How does a binder grip a surface where greasy side chains lie among amides and hydroxyls? It must cover the nonpolar carbon while replacing the hydrogen bonds that buried polar groups would otherwise make with water. The target here is a LysR-family helix-turn-helix regulatory protein from Alphaproteobacteria, and its partner is a 64-residue, three-helix minibinder.

Target: MKMSRQFPLNALRVFEAVARLSSFTRAGEELGLTQTAVSYQIKLLEENIGEPLFLRRPRQITLTETGERLLPKVAQGFDLLGEAVGAARGAHRAKSLSCTQRPRLRSNG

Starting binder: SNEGDESNAEEARIIRADIAQTARQSGDPEIQALADEALRRYKKAKDLRAALIRVTNLYLDKRQ

Co-folded model of the target and the binder:
């Protein structure tokens, strides 16, 4: 239990989005966060790990060697967690087929 | 270094705006209350940064 509270799950989620989108701004848009909030989550993660994950380059987002090693593990970890929760709630997702049949989009609309 | 007074004040202004924006985007009264308390309570950039992190974490937690 205590290990999961020390685990910087939100910062890792933010890191994955920034790295995947190559943009602090686009990661913020996806997550509903400001660019500043994204930056501070990254800084928190770097402090937790003890090493920088992105290079300070104004032209483009560049992962450090540590960031490059971390990214695939984090992405796979979230995929695994998503699969585990989805399997545990498999009846609920399948139940959207049995519950109603309204594939309604909740878009920005 | 110590030329940071203007920089700290500017950072604080930016962070205050970001705390308020995150709370508005959330539409969540608990997050709004946390943001309002932080904006009332803190002035230094360091404290506001910690507050933005807490507001952001609560926001992300509730989206899960």
């Amino acid at each position: 239990m205590k290990m999961s509270r020390q685990f910087p799950l939100n910062a890792l989620r933010v890191f994955e989005a920034v790295a995947r989108l190559s943009s602090f701004t686009r990661a913020g848009e996806e997550l509903g966060l400001t660019q500043t909030a994204v930056s501070y989550q990254i800084k928190l993660l770097e402090e937790n790990i003890g090493e920088p994950l992105f290079l300070r380059r104004p032209r483009q987002i560049t992962l450090t060697e540590t960031g490059e090693r971390l990214l695939p593990k984090v992405a796979q970890g979230f995929d695994l967690l998503g699969e585990a929760v989805g399997a545990a709630r498999g009846a609920h997702r399948a139940k959207s087929l049995s519950c109603t049949q309204r594939p309604r989009l909740r878009s920005n609309g | 270094s110590n030329e940071g007074d203007e920089s700290n004040a500017e950072e604080a202004r930016i962070i205050r705006a970001d705390i308020a924006q995150t709370a508005r985007q959330s539409g969540d009264p608990e997050i709004q209350a946390l943001a309002d308390e932080a904006l009332r309570r803190y002035k230094k950039a360091k404290d506001l940064r910690a507050a933005l992190i807490r507001v952001t974490n609560l926001y992300l937690d509730k989206r899960q």

All structures and outcomes here come from computed predictions, not from measurements. Each trial is compared with the reference, the best design so far.

## Trial 1: N8D

Only variants predicted to improve binding are kept. Does N8D qualify?

Result: It doesn't; predicted binding is flat. Neither asparagine nor aspartate at this helix 1 position steadily touches the target, which probably explains why the added charge matters little. The starting design remains the reference.

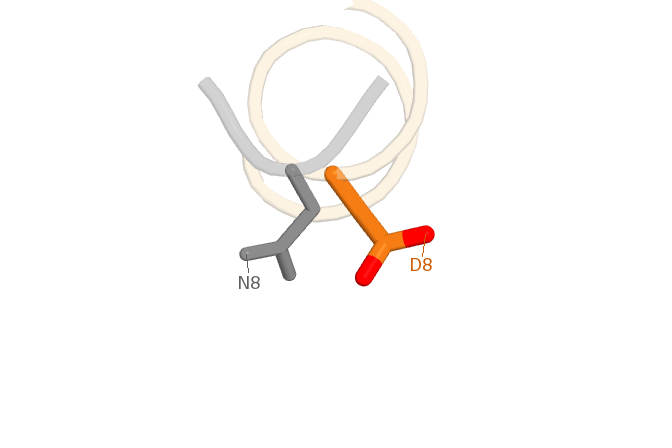
N8D, with the old side chain gray and the new one orange; target residues, blue in close-ups, are too distant to appear here. Here and below, any dashes link polar atoms that lie close in one sampled model; a bond that most other predictions lack is treated as absent in the text.

## Trial 2: D18T

Is the D18T variant predicted to bind more tightly than the reference?

Result: Yes, it is, and it becomes the reference. In helix 1, binder Asp18 lies against target Thr34 and hydrogen-bonds to Thr36. Threonine instead rests on target Thr36 and Ala37. Elsewhere, binder Tyr59 gains a hydrogen bond to the backbone of target Gly32, while binder Leu52 loses contact with Thr36. This uncharged patch may prefer a neutral side chain to a carboxylate, which is costly to strip of water.

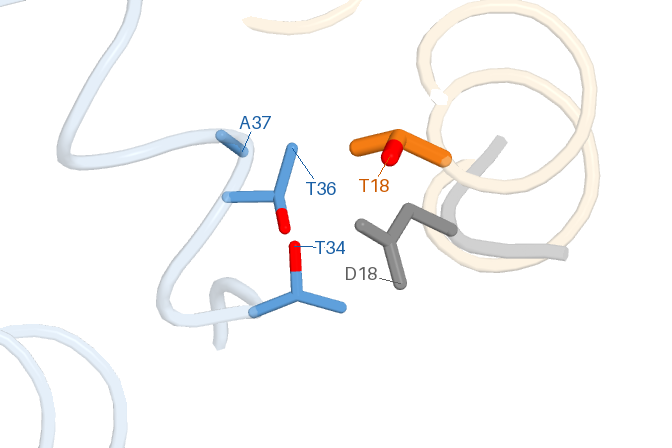
D18T beside target Thr34, Thr36 and Ala37.

## Trial 3: L60M

Does L60M damage binding?

Result: It does; predicted binding suffers greatly. Binder Leu60, in helix 3, sits against target Asn10 and Leu33. Methionine keeps both and also reaches target Arg13, Val14 and Leu31, so the contacts don't explain the loss. Ordering a more flexible side chain is one possible cost.

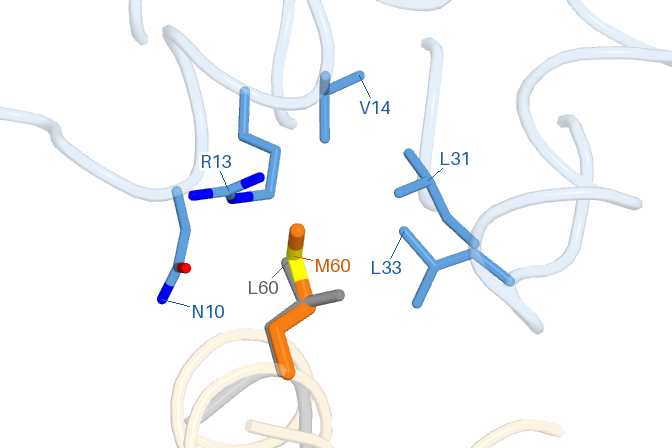
L60M with target Asn10, Arg13, Val14, Leu31 and Leu33.

## Trial 4: I15P and Q21E

I15P with Q21E: gain, loss, or wash?

Result: A large predicted loss. In the reference, binder Ile15 touches target Tyr40 and binder Gln21 touches target Thr34, but the variant cannot be placed reliably. Proline may distort helix 1, and glutamate brings charge to a neutral contact; either could be responsible.

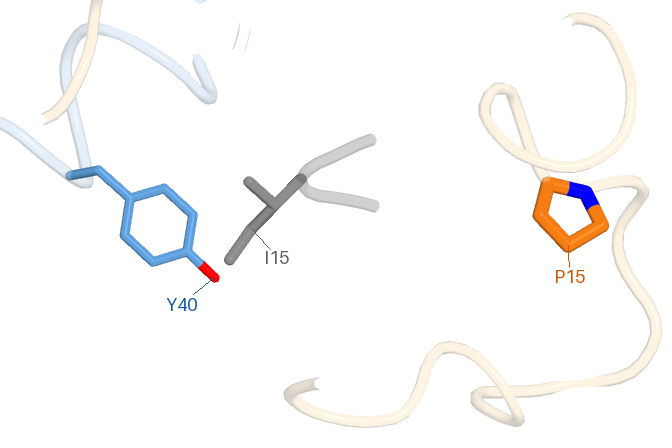
I15P laid onto the earlier design's pose, near target Tyr40.

## Trial 5: N57S

Does N57S qualify as an improvement?

Result: It doesn't; predicted binding drops sharply. Binder Asn57, in helix 3, hydrogen-bonds to target Asn10 and Gln41. With serine, no dependable bound arrangement emerges. An amide can donate and accept hydrogen bonds through separate atoms, and serine is probably too short to bridge the same partners.

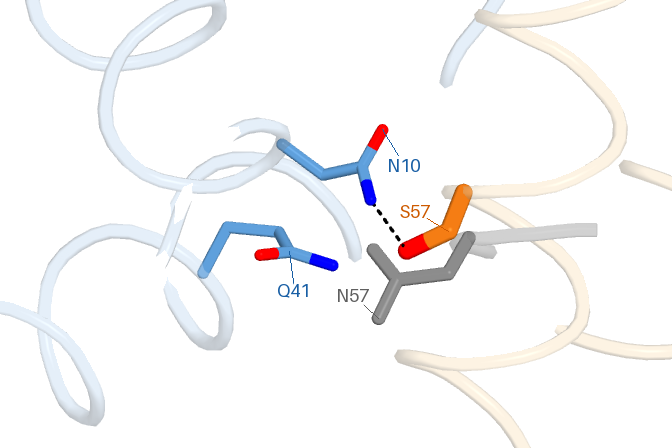
N57S with target Asn10 and Gln41.

## Trial 6: E11M and Q21H

Do E11M and Q21H together tighten binding?

Result: No; modelled binding is far weaker, and the binder's placement is uncertain. Methionine cannot reproduce the hydrogen bond from binder Glu11 to target Tyr40, and histidine puts a rigid ring where binder Gln21 meets target Thr34. The effects of these helix 1 substitutions cannot be separated.

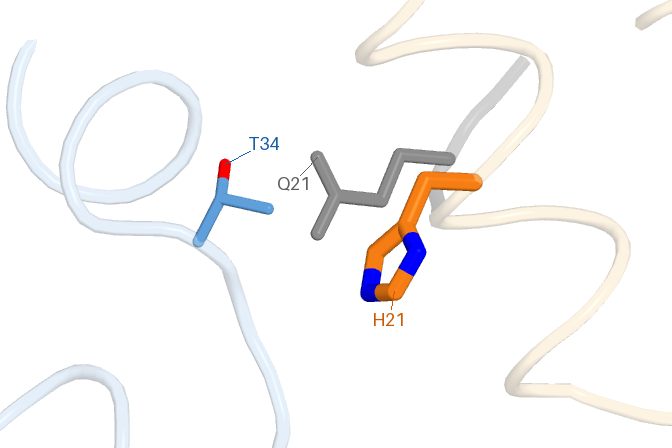
Q21H beside target Thr34.

## Trial 7: T56V

Is T56V harmful to binding?

Result: It is; predicted binding suffers badly. Binder Thr56, in helix 3, nestles against target Leu33 and Gln41, whereas the valine variant has no convincing fit. Valine has nearly the same shape but replaces the hydroxyl with a methyl, suggesting that polarity matters here.

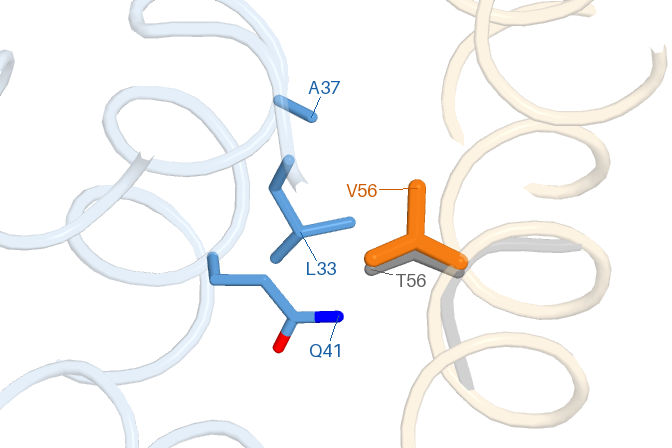
T56V laid onto the earlier design's pose, with target Leu33, Ala37 and Gln41.

## Trial 8: E3G and T18A

E3G with T18A: gain, loss, or wash?

Result: A predicted gain, and both substitutions join the reference. Binder position 3, in a loop, has no lasting target contact before or after. At position 18, threonine's contacts with target Thr36 and Ala37 give way to alanine's with Thr34 and Thr36. Small, helix-favoring alanine plausibly lets helix 1 sit more comfortably, though a contribution from E3G cannot be excluded.

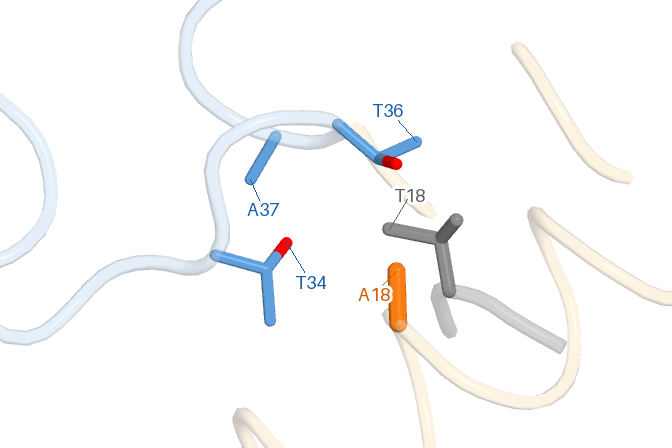
T18A with target Thr34, Thr36 and Ala37.

## Trial 9: T56I and D61E

Does T56I with D61E qualify for keeping?

Result: It doesn't; predicted binding falls steeply, leaving no trustworthy complex. Isoleucine removes the hydroxyl and adds bulk beside target Leu33 and Gln41. Glutamate lengthens binder Asp61, which hydrogen-bonds to target Asn10. The T56V result makes position 56 a suspect, but both substitutions may hurt.

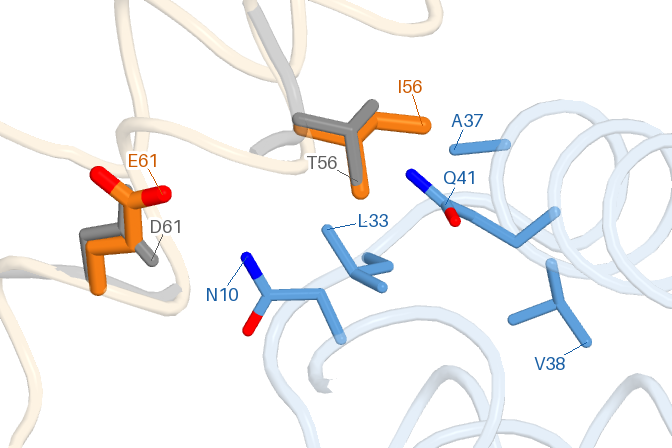
T56I and D61E laid onto the earlier design's pose, with target Asn10, Leu33, Ala37, Val38 and Gln41.

## Trial 10: L52F

Does the L52F variant bind more tightly than the reference?

Result: No; computed binding is much weaker. Binder Leu52, in helix 3, fits against target Thr36, Ala37 and Tyr40. With phenylalanine the binding geometry is unresolved, perhaps because the broad ring cannot fit the space that leucine fills.

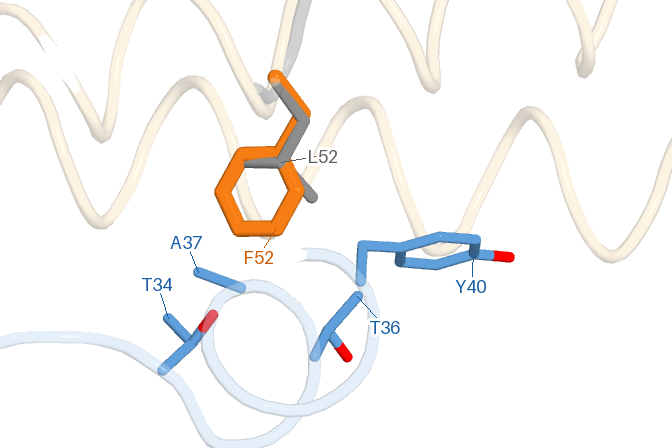
L52F laid onto the earlier design's pose, with target Thr34, Thr36, Ala37 and Tyr40.

## Trial 11: L60Y

Does L60Y impair binding?

Result: It does, severely, in the prediction. Binder Leu60 touches target Asn10 and Leu33, while the tyrosine variant has no reliable placement. A large ring with a polar tip may crowd this spot.

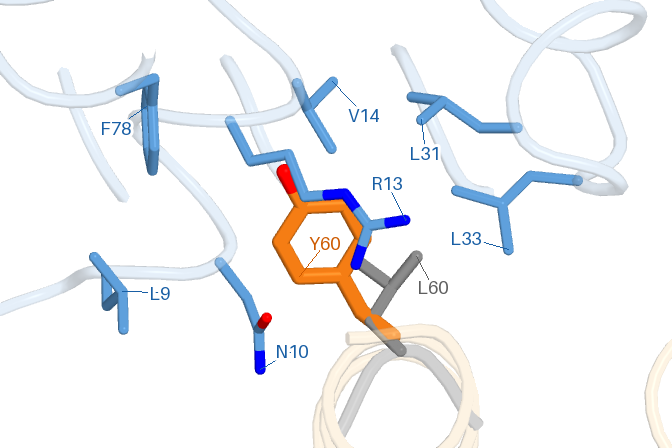
L60Y laid onto the earlier design's pose, with target residues including Asn10, Arg13, Val14, Leu31 and Leu33.

## Trial 12: R41K and A50P

R41K with A50P: gain, loss, or wash?

Result: A modelled gain, and both are carried forward. Neither binder position 41, in helix 2, nor 50, in helix 3, steadily contacts the target before or after. New packing appears elsewhere: binder Glu11, Ile14 and Leu60 meet target Tyr40, Thr36 and Arg13, respectively. Proline is often tolerated near the start of a helix and might adjust how the helices sit, but neither substitution is tested alone.

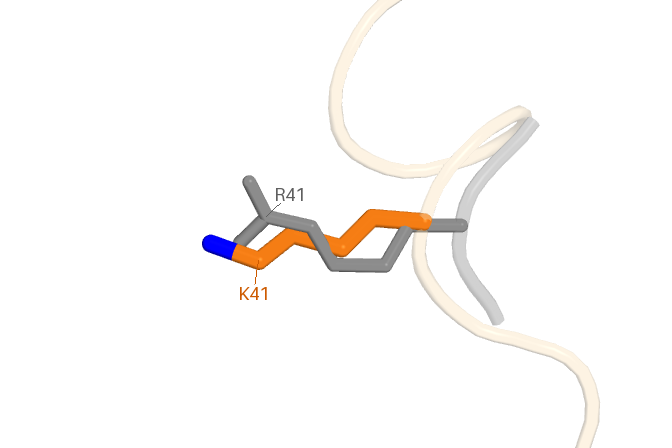
R41K, with no target residue near enough to draw.

## Trial 13: L60W

Does L60W earn a place in the design?

Result: It doesn't; predicted binding goes far down. Binder Leu60 now contacts target Asn10, Arg13 and Leu33, with a backbone hydrogen bond to that arginine. Tryptophan leaves the docking uncertain and, like tyrosine, is probably a poor match for a site that fits leucine.

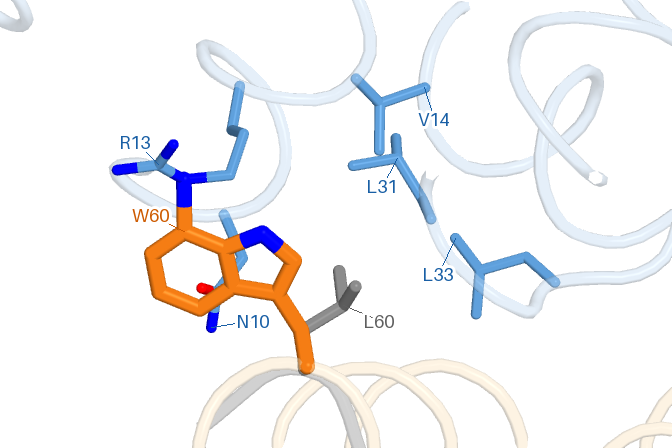
L60W with target Asn10, Arg13, Val14, Leu31 and Leu33.

## Trial 14: Q21E and L52F

Does the variant with Q21E and L52F hold the target more tightly?

Result: No; expected binding is far weaker, with no well-defined complex. The substitutions alter binder Gln21, beside target Thr34, and binder Leu52, beside target Thr36, Ala37 and Tyr40. L52F is already damaging alone, so this says little about Q21E.

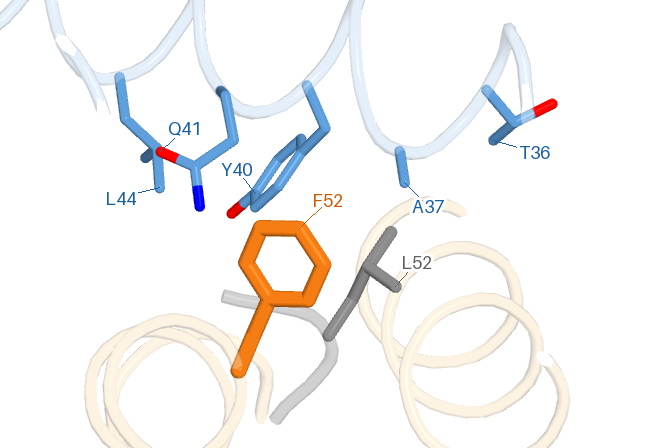
L52F with target Thr36, Ala37, Tyr40, Gln41 and Leu44.

## Trial 15: N57R and L60I

Do N57R and L60I damage binding?

Result: They do; predicted binding suffers heavily, and no credible arrangement is found. Arginine probably overshoots the hydrogen bonds of binder Asn57 to target Asn10 and Gln41. Isoleucine moves the branch point of the side chain facing target Asn10, Arg13 and Leu33. Either could account for the loss.

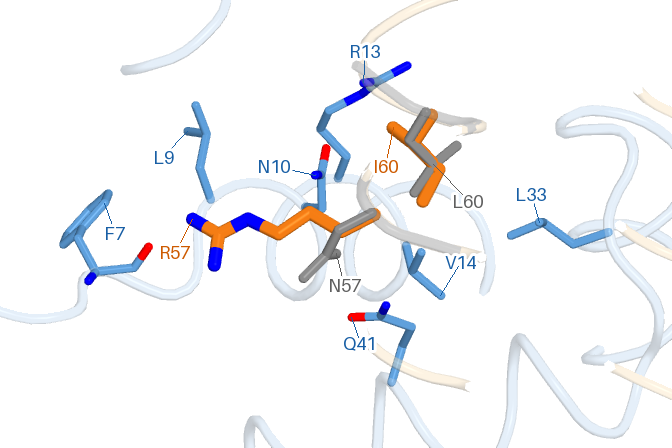
N57R and L60I laid onto the earlier design's pose, with target residues including Asn10, Arg13, Leu33 and Gln41.

## Trial 16: R13E and T56V

R13E with T56V: gain, loss, or wash?

Result: A large computed loss, with the binder's position in doubt. The binder's own Arg13, in helix 1, has no steady target contact in the reference. Reversing its charge does not rescue T56V, which again removes the hydroxyl near target Leu33 and Gln41.

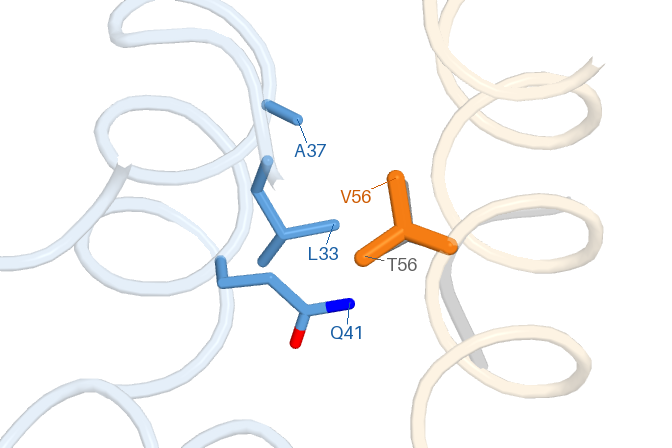
T56V laid onto the earlier design's pose, with target Leu33, Ala37 and Gln41.

## Trial 17: I53G

Does I53G qualify as an improvement?

Result: It doesn't; predicted binding drops greatly. Binder Ile53, in helix 3, presses against target Tyr40, Gln41 and Leu44. Glycine only grazes the latter two, and binder Leu60 loses its packing against target Arg13. Lost hydrophobic cover and a less stable helix are both likely costs.

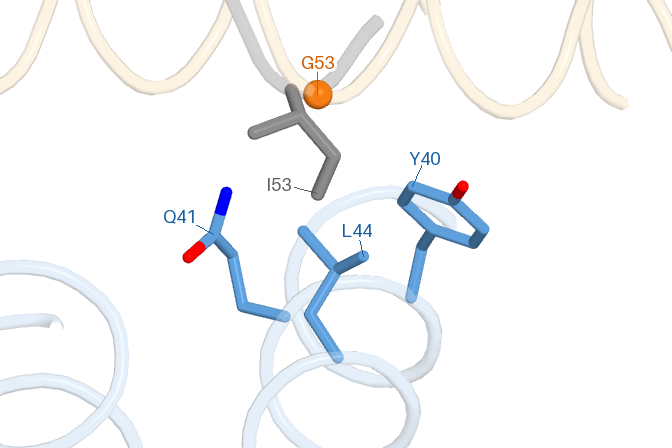
I53G with target Tyr40, Gln41 and Leu44.

## What the target wants

The best design comes from trial 12. It carries E3G, D18A (by way of threonine), R41K and A50P, and is predicted to bind far better than the start, with a confidently modelled interface.

Final binder: SNGGDESNAEEARIIRAAIAQTARQSGDPEIQALADEALRKYKKAKDLRPALIRVTNLYLDKRQ

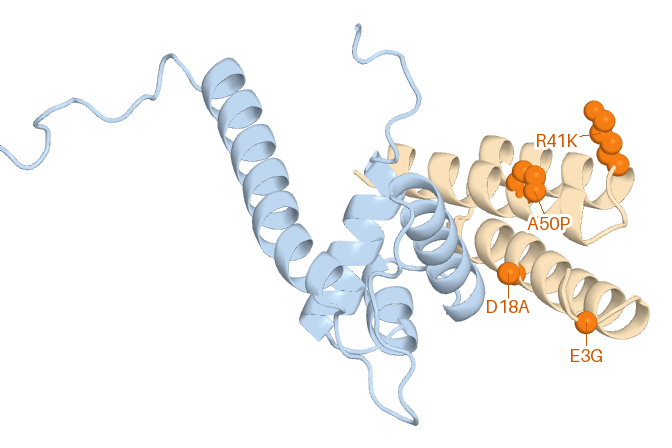
The final complex, with the target pale blue, the binder pale orange and side chains that differ from the start as orange spheres.

The predictions favor a closely fitted helix 3. It presents aliphatic Leu52 and Ile53 around target Tyr40, and Leu60 against target Leu33. Between them, binder Thr56 offers a small polar side chain and Asn57 an amide bridging target Asn10 and Gln41. Binder Tyr59 and Asp61 add hydrogen bonds, though neither is tested alone.

On helix 1, the predictions favor a small, neutral residue at position 18, facing target Thr36. They also support keeping binder Glu11 and Ile15 at target Tyr40, and binder Gln21 at target Thr34, although that evidence comes only from paired substitutions. Positions outside the interface are worth exploring too.

The predictions argue against aromatic rings at binder positions 52 and 60, methionine at 60, glycine at 53, losing the hydroxyl at 56, and replacing the amide at 57.